# Minibinder design against a Streptomyces sensor histidine kinase

Target, a Streptomyces sensor histidine kinase (possibly a single domain): MDGGRVRGHAAVPVELDLRLPSERVPERLEVAAYYVTSECLTNAAKHAHARVVQVAARVRDDVLELTVRDDGVGGADPGRGSGLIGLIDRVEAIGGKLAVGSPPGEGTTVDVRLPLAGSSPGL

Starting binder: PPFPLRIRIRGDDGEEFPEEEIEELRERYNARLRAMADGEEDEEDILHYAALALVDIFRDAAARRAERERRRRRRRR

All structures and effects described here are computed, and none has been confirmed by experiment.

## P4→V

Binder P4, in the strand, makes a backbone hydrogen bond with target V14. Predicted binding of the P4→V variant is about level with the starting design, which remains the current lead.

Valine packs against target A11 and P13 and adds backbone bonding to V12, plausibly through the amide hydrogen that proline lacks. The pose shifts and binder D12 loses its salt bridge to target R58, so gains and losses may cancel.

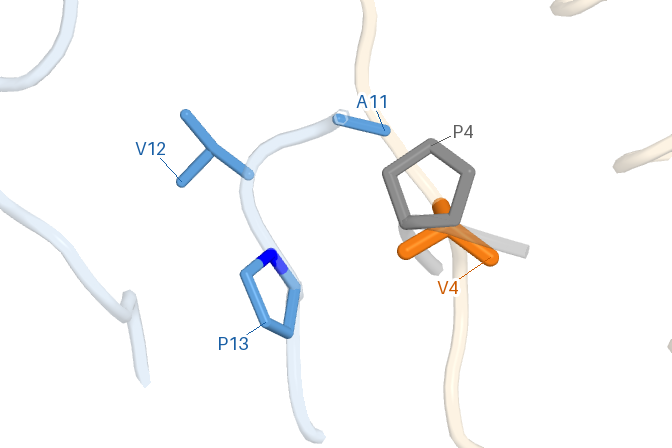
P4→V beside target A11, V12 and P13, with the old side chain gray, the new one orange and target residues blue. Dashes in these pictures mark polar contacts in a single prediction; the text follows the consensus of the predictions, so the two can differ.

## P4→V, R10→V and A66→R

P4→V returns with two other changes. Binder R10, also in the strand, bonds to the backbone of target L18 and L20 and forms a salt bridge with D17, but lies against the like-charged R19. Binder A66, in helix 2, has no steady contact. Predicted binding grows stronger, and this variant becomes the current lead.

The pose shifts, with binder V4 pairing as in the previous step. V10 keeps the backbone bonds and shed both charge interactions, while R66 packs against target R24 despite their shared charge. Relief of repulsion and added packing could both help, but no single change can be credited.

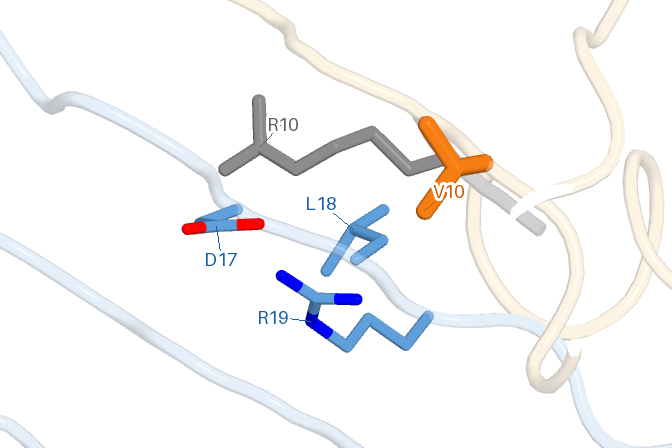
R10→V with target D17, L18 and R19.

## A37→Y

Binder A37, in helix 1, has no steady target contact. With A37→Y, predicted binding weakens sharply, and the change is dropped.

Tyrosine only grazes target A11, while binder V4 and R6 lose their packing on target P13. The bulky ring may disturb the start of the strand.

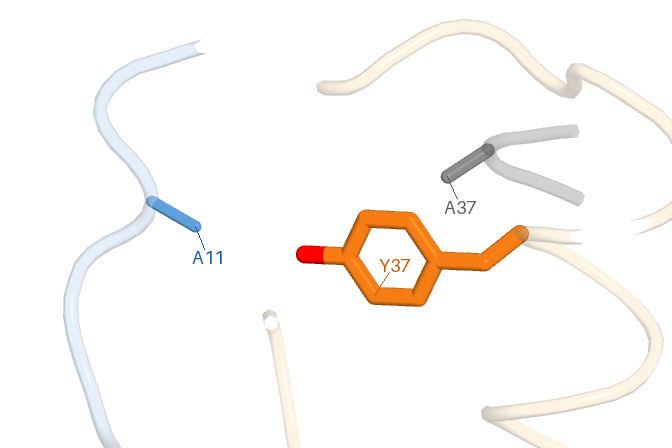
A37→Y with target A11.

## A61→K

Binder A61, in helix 2, rests against target L20. The prediction for A61→K is a large loss, so alanine stays.

Lysine reaches target P21 and hydrogen-bonds to its backbone, but the pose shifts and binder P2 and V4 lose their backbone bonds to target V12. The long side chain probably cannot fit without displacing the binder.

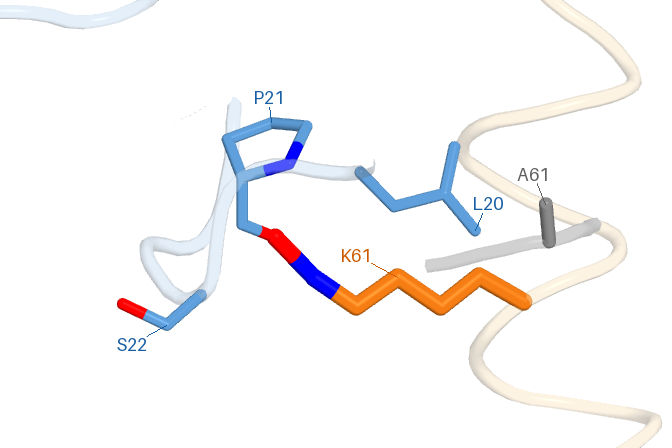
A61→K with target L20, P21 and S22.

## F17→I

Binder F17 packs on target L20 from a loop. Once F17→I is in the sequence, expected affinity is lower, and the current lead stands.

Isoleucine still touches L20, but binder V55 and R66 lose contact with target A33 and R24, respectively. The aromatic ring may help hold helix 2 in place, though the local contacts do not explain the loss.

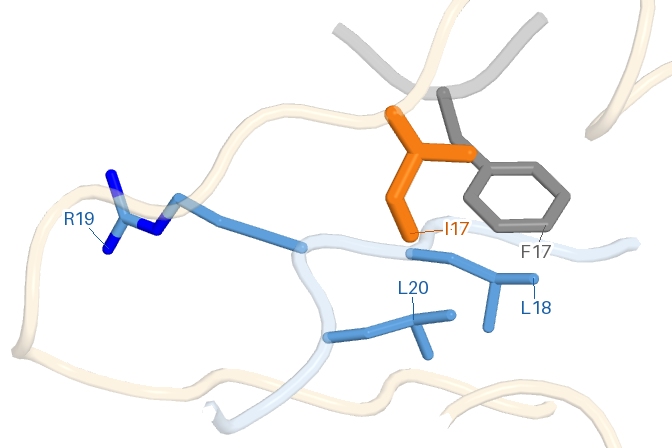
F17→I with target L18, R19 and L20.

## A62→F

Binder A62, in helix 2, only brushes target L20 and P21. Modelled binding of the A62→F variant falls far below the current lead, and it is set aside.

The ring packs on target E23 and R24, while binder F58 loses target L64. A large group against this charged loop may lever the helix out of its hydrophobic seat.

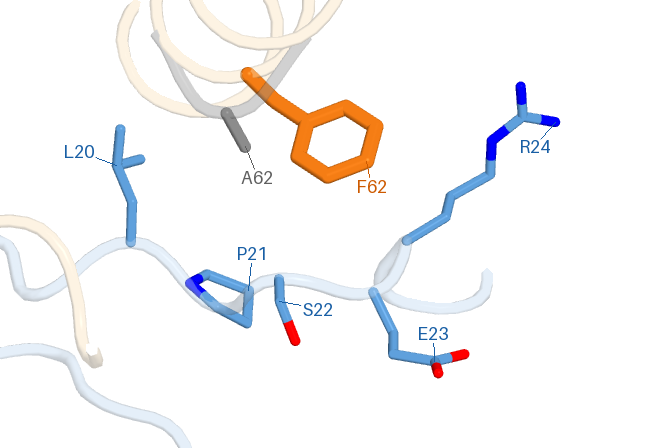
A62→F with the target loop from L20 to R24.

## A37→K, A51→Q and R66→K

Binder A37 has no steady contact, A51 in helix 2 sits against target Y34, T37 and S38, and R66 lies on target R24. Predicted binding strength shrinks greatly, and none of these changes is kept.

No reliable bound arrangement emerges, so there are no new contacts to read. Glutamine crowding the close fit between the helices is a plausible cause, but the changes cannot be separated.

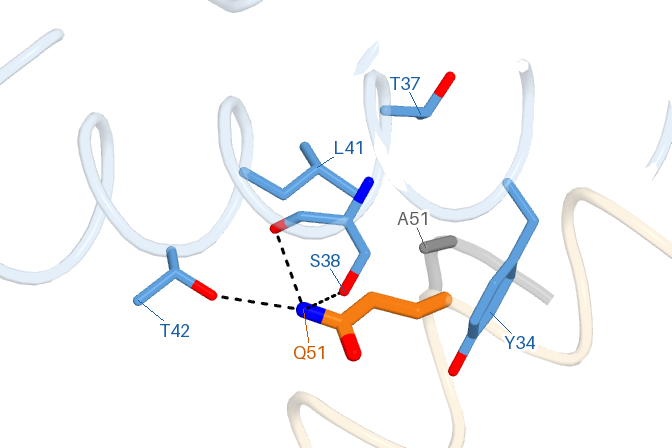
A51→Q with target Y34, T37, S38, L41 and T42.

## R66→D

Binder R66 packs against the like-charged target R24. With R66→D, predicted binding weakens, so arginine is retained.

Despite its complementary charge, aspartate finds no steady partner, and binder F58 loses target A57. Reach and packing seem to matter more than charge here.

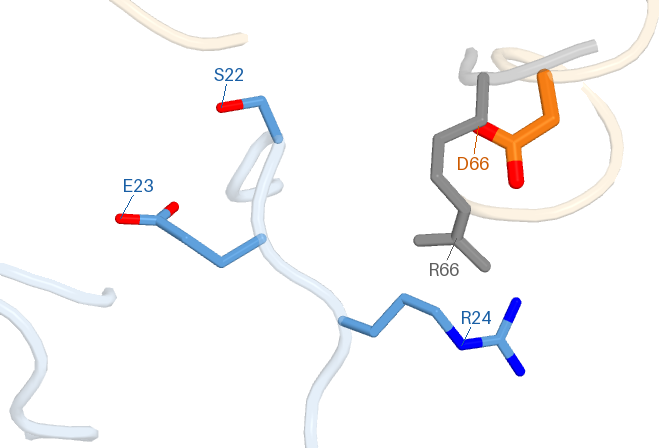
R66→D with target S22, E23 and R24.

## L47→A

Binder L47, early in helix 2, packs on target L41 and T42. The computed call for L47→A is a gain, and the variant becomes the current lead.

Alanine keeps both contacts, and binder F3 now reaches target A45. The smaller side chain probably eases crowding where the binder's strand and helix meet the target helix.

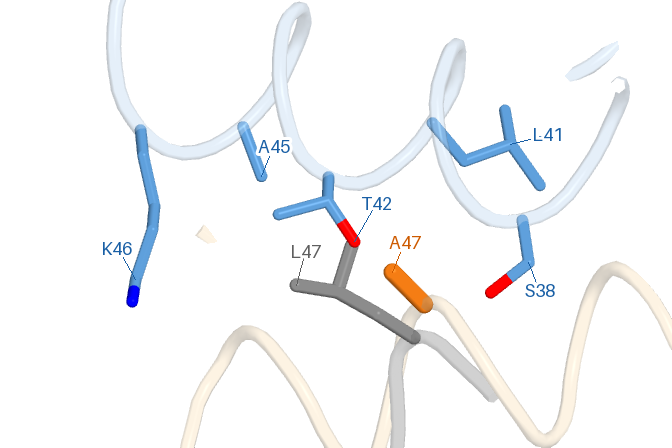
L47→A with target S38, L41, T42, A45 and K46.

## A62→K

Binder A62 lies in light contact with target L20 and P21. With A62→K in place, expected affinity is lower, and the change is discarded.

Lysine packs on target L20, but binder F54's eventual neighbours aside, L54 loses target T37. Both lysine and phenylalanine fare worse than alanine, which suggests limited room.

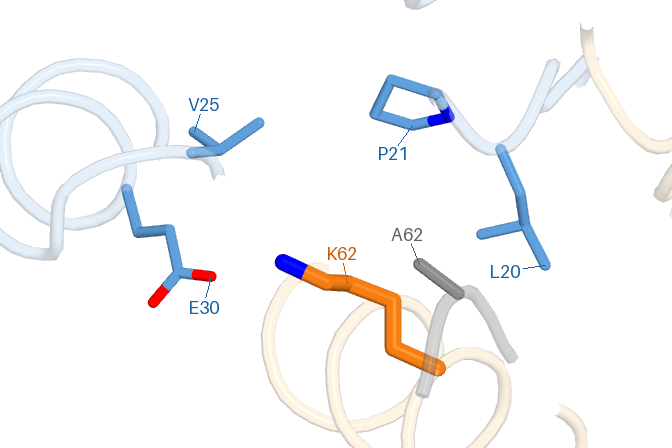
A62→K with target L20, P21, V25 and E30.

## E24→R

Binder E24, in helix 1, makes no steady target contact. The E24→R variant is predicted to bind about as well as the current lead and is not adopted.

Arginine finds no partner either, so the charge reversal is probably too remote to matter.

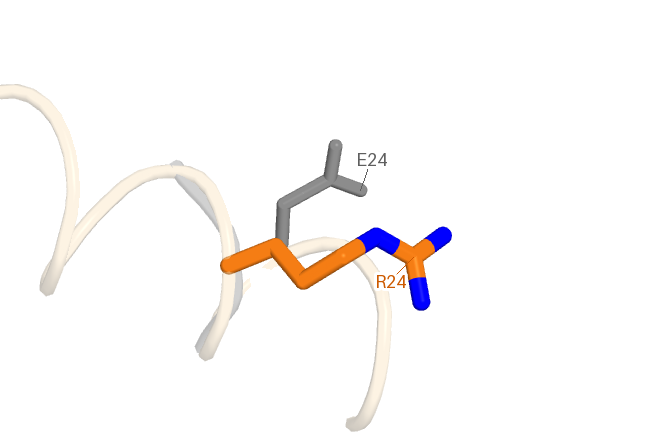
E24→R, with no target residue near enough to draw.

## P1→K

Binder P1 packs on target V12 and A45. For P1→K, predicted binding strength persists, and the current lead stays.

Lysine keeps V12 and lets go of A45, suggesting that this terminal contact contributes little.

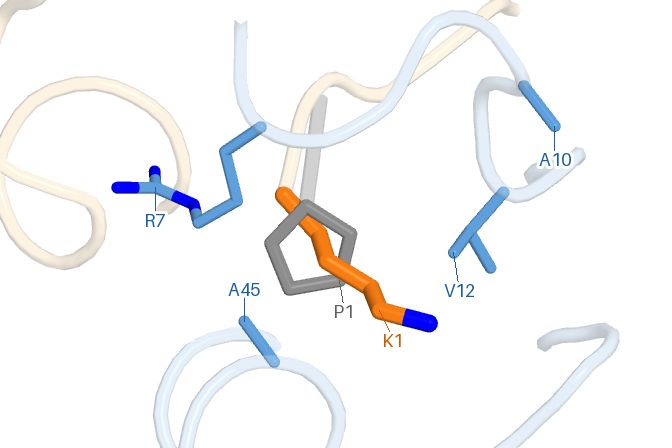
P1→K with target R7, A10, V12 and A45.

## F3→I, A47→S and R65→W

Binder F3, in the strand, packs among target V12, V14, L41 and A45. Binder A47 touches target L41 and T42, while binder R65, in helix 2, lies on target L20 and hydrogen-bonds to the backbone of L20 and P21. Together the changes weaken predicted binding severely, and all are dropped.

Binder I3 makes only a backbone bond to target V14, and the contacts around it rearrange. S47 adds a bond to the backbone of target T42, while W65 keeps its packing but loses the hydrogen bonds. Losing F3's hydrophobic anchor may be costly, though this step does not isolate it.

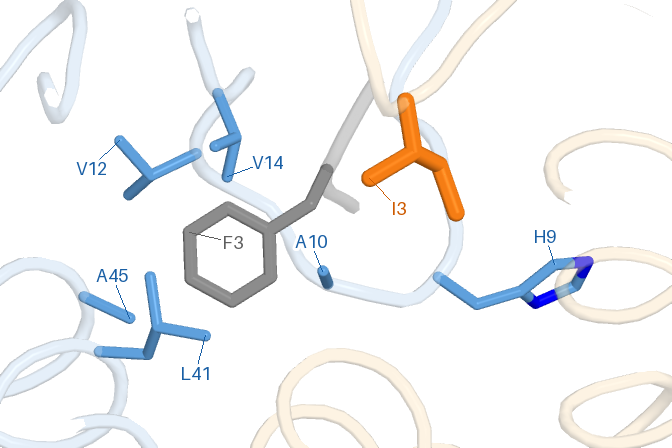
F3→I with target H9, A10, V12, V14, L41 and A45.

## E44→R

Binder E44, in helix 2, packs on target T42 and forms a salt bridge with K46. The prediction for E44→R is essentially no change, so glutamate stays.

Arginine pairs with target E39 instead and sits near the like-charged K46. With partners of both signs nearby, either charge appears acceptable.

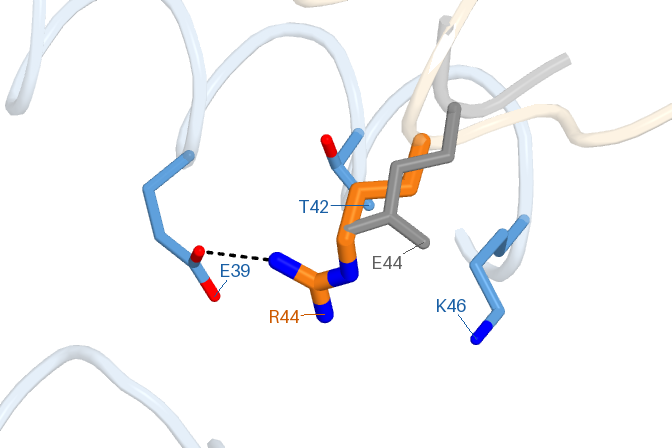
E44→R with target E39, T42 and K46.

## E43→M

Binder E43, in helix 2, just skims target A45 and K46. After E43→M, expected affinity is about the same, and the current lead is kept.

Methionine packs on A45, a contact probably too peripheral to add much.

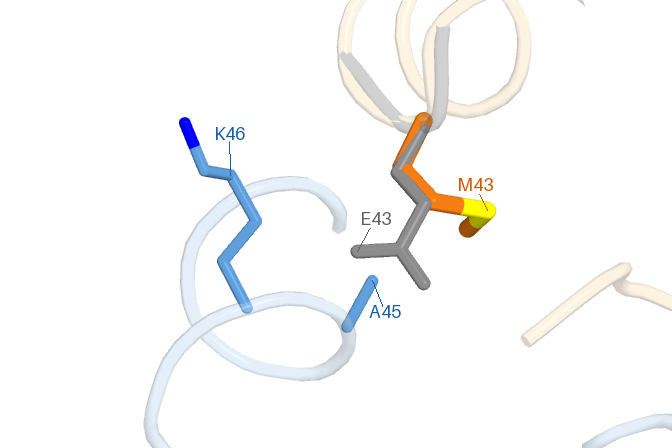
E43→M with target A45 and K46.

## L54→F

Binder L54, in the middle of helix 2, packs on target L16, T37 and V55. Modelled binding of the L54→F variant shows a gain over the current lead, and the change is kept.

Phenylalanine holds those contacts and extends to target L18, A57 and L66. The ring probably fills the hydrophobic space between the target's sheet and helix more completely.

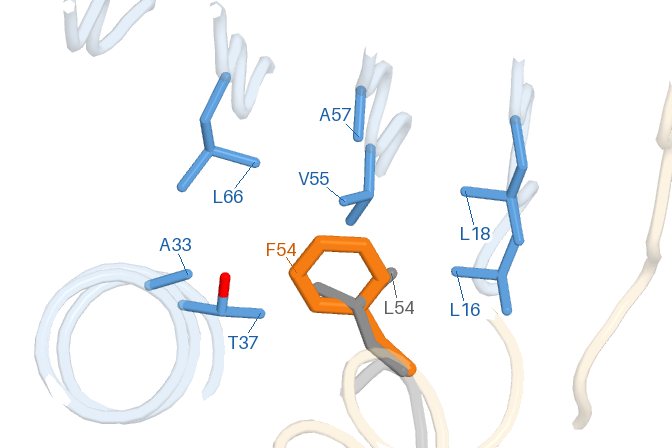
L54→F with target L16, L18, A33, T37, V55, A57 and L66.

## The resulting design

The best design carries P4→V, R10→V, L47→A, L54→F and A66→R. It is predicted to bind far better than the starting design, with a confidently modelled interface.

Final binder: PPFVLRIRIVGDDGEEFPEEEIEELRERYNARLRAMADGEEDEEDIAHYAALAFVDIFRDAAARRRERERRRRRRRR

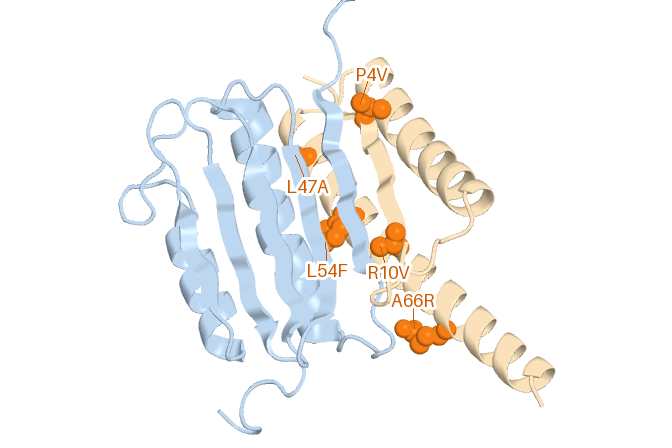
The final complex, with the target pale blue, the binder pale orange and side chains that differ from the start shown as orange spheres.

## What the target wants

The predictions favor a binder strand that pairs with the backbone of target V12 through L20, alongside a helix that covers the neighbouring hydrophobic groove. In the preferred design, binder V4 and V10 take part in that pairing, and F3 bridges the target's strand and helix. Binder F54 and F58 fill the groove around target L18 and A57, and phenylalanine is favored over isoleucine at binder position 17, against target L20.

Alanine is favored at binder positions 47, 61 and 62, where space appears tight, and probably at 51, although that position was never changed alone. Binder R59 pairs with target E30, and a long arginine at binder position 66 does better than aspartate. The substitutions tried at binder positions 1, 24, 43 and 44 make little predicted difference. The changes to avoid are added bulk at binder positions 37, 61 and 62, where new contacts appear to come at the expense of strand pairing or helix packing.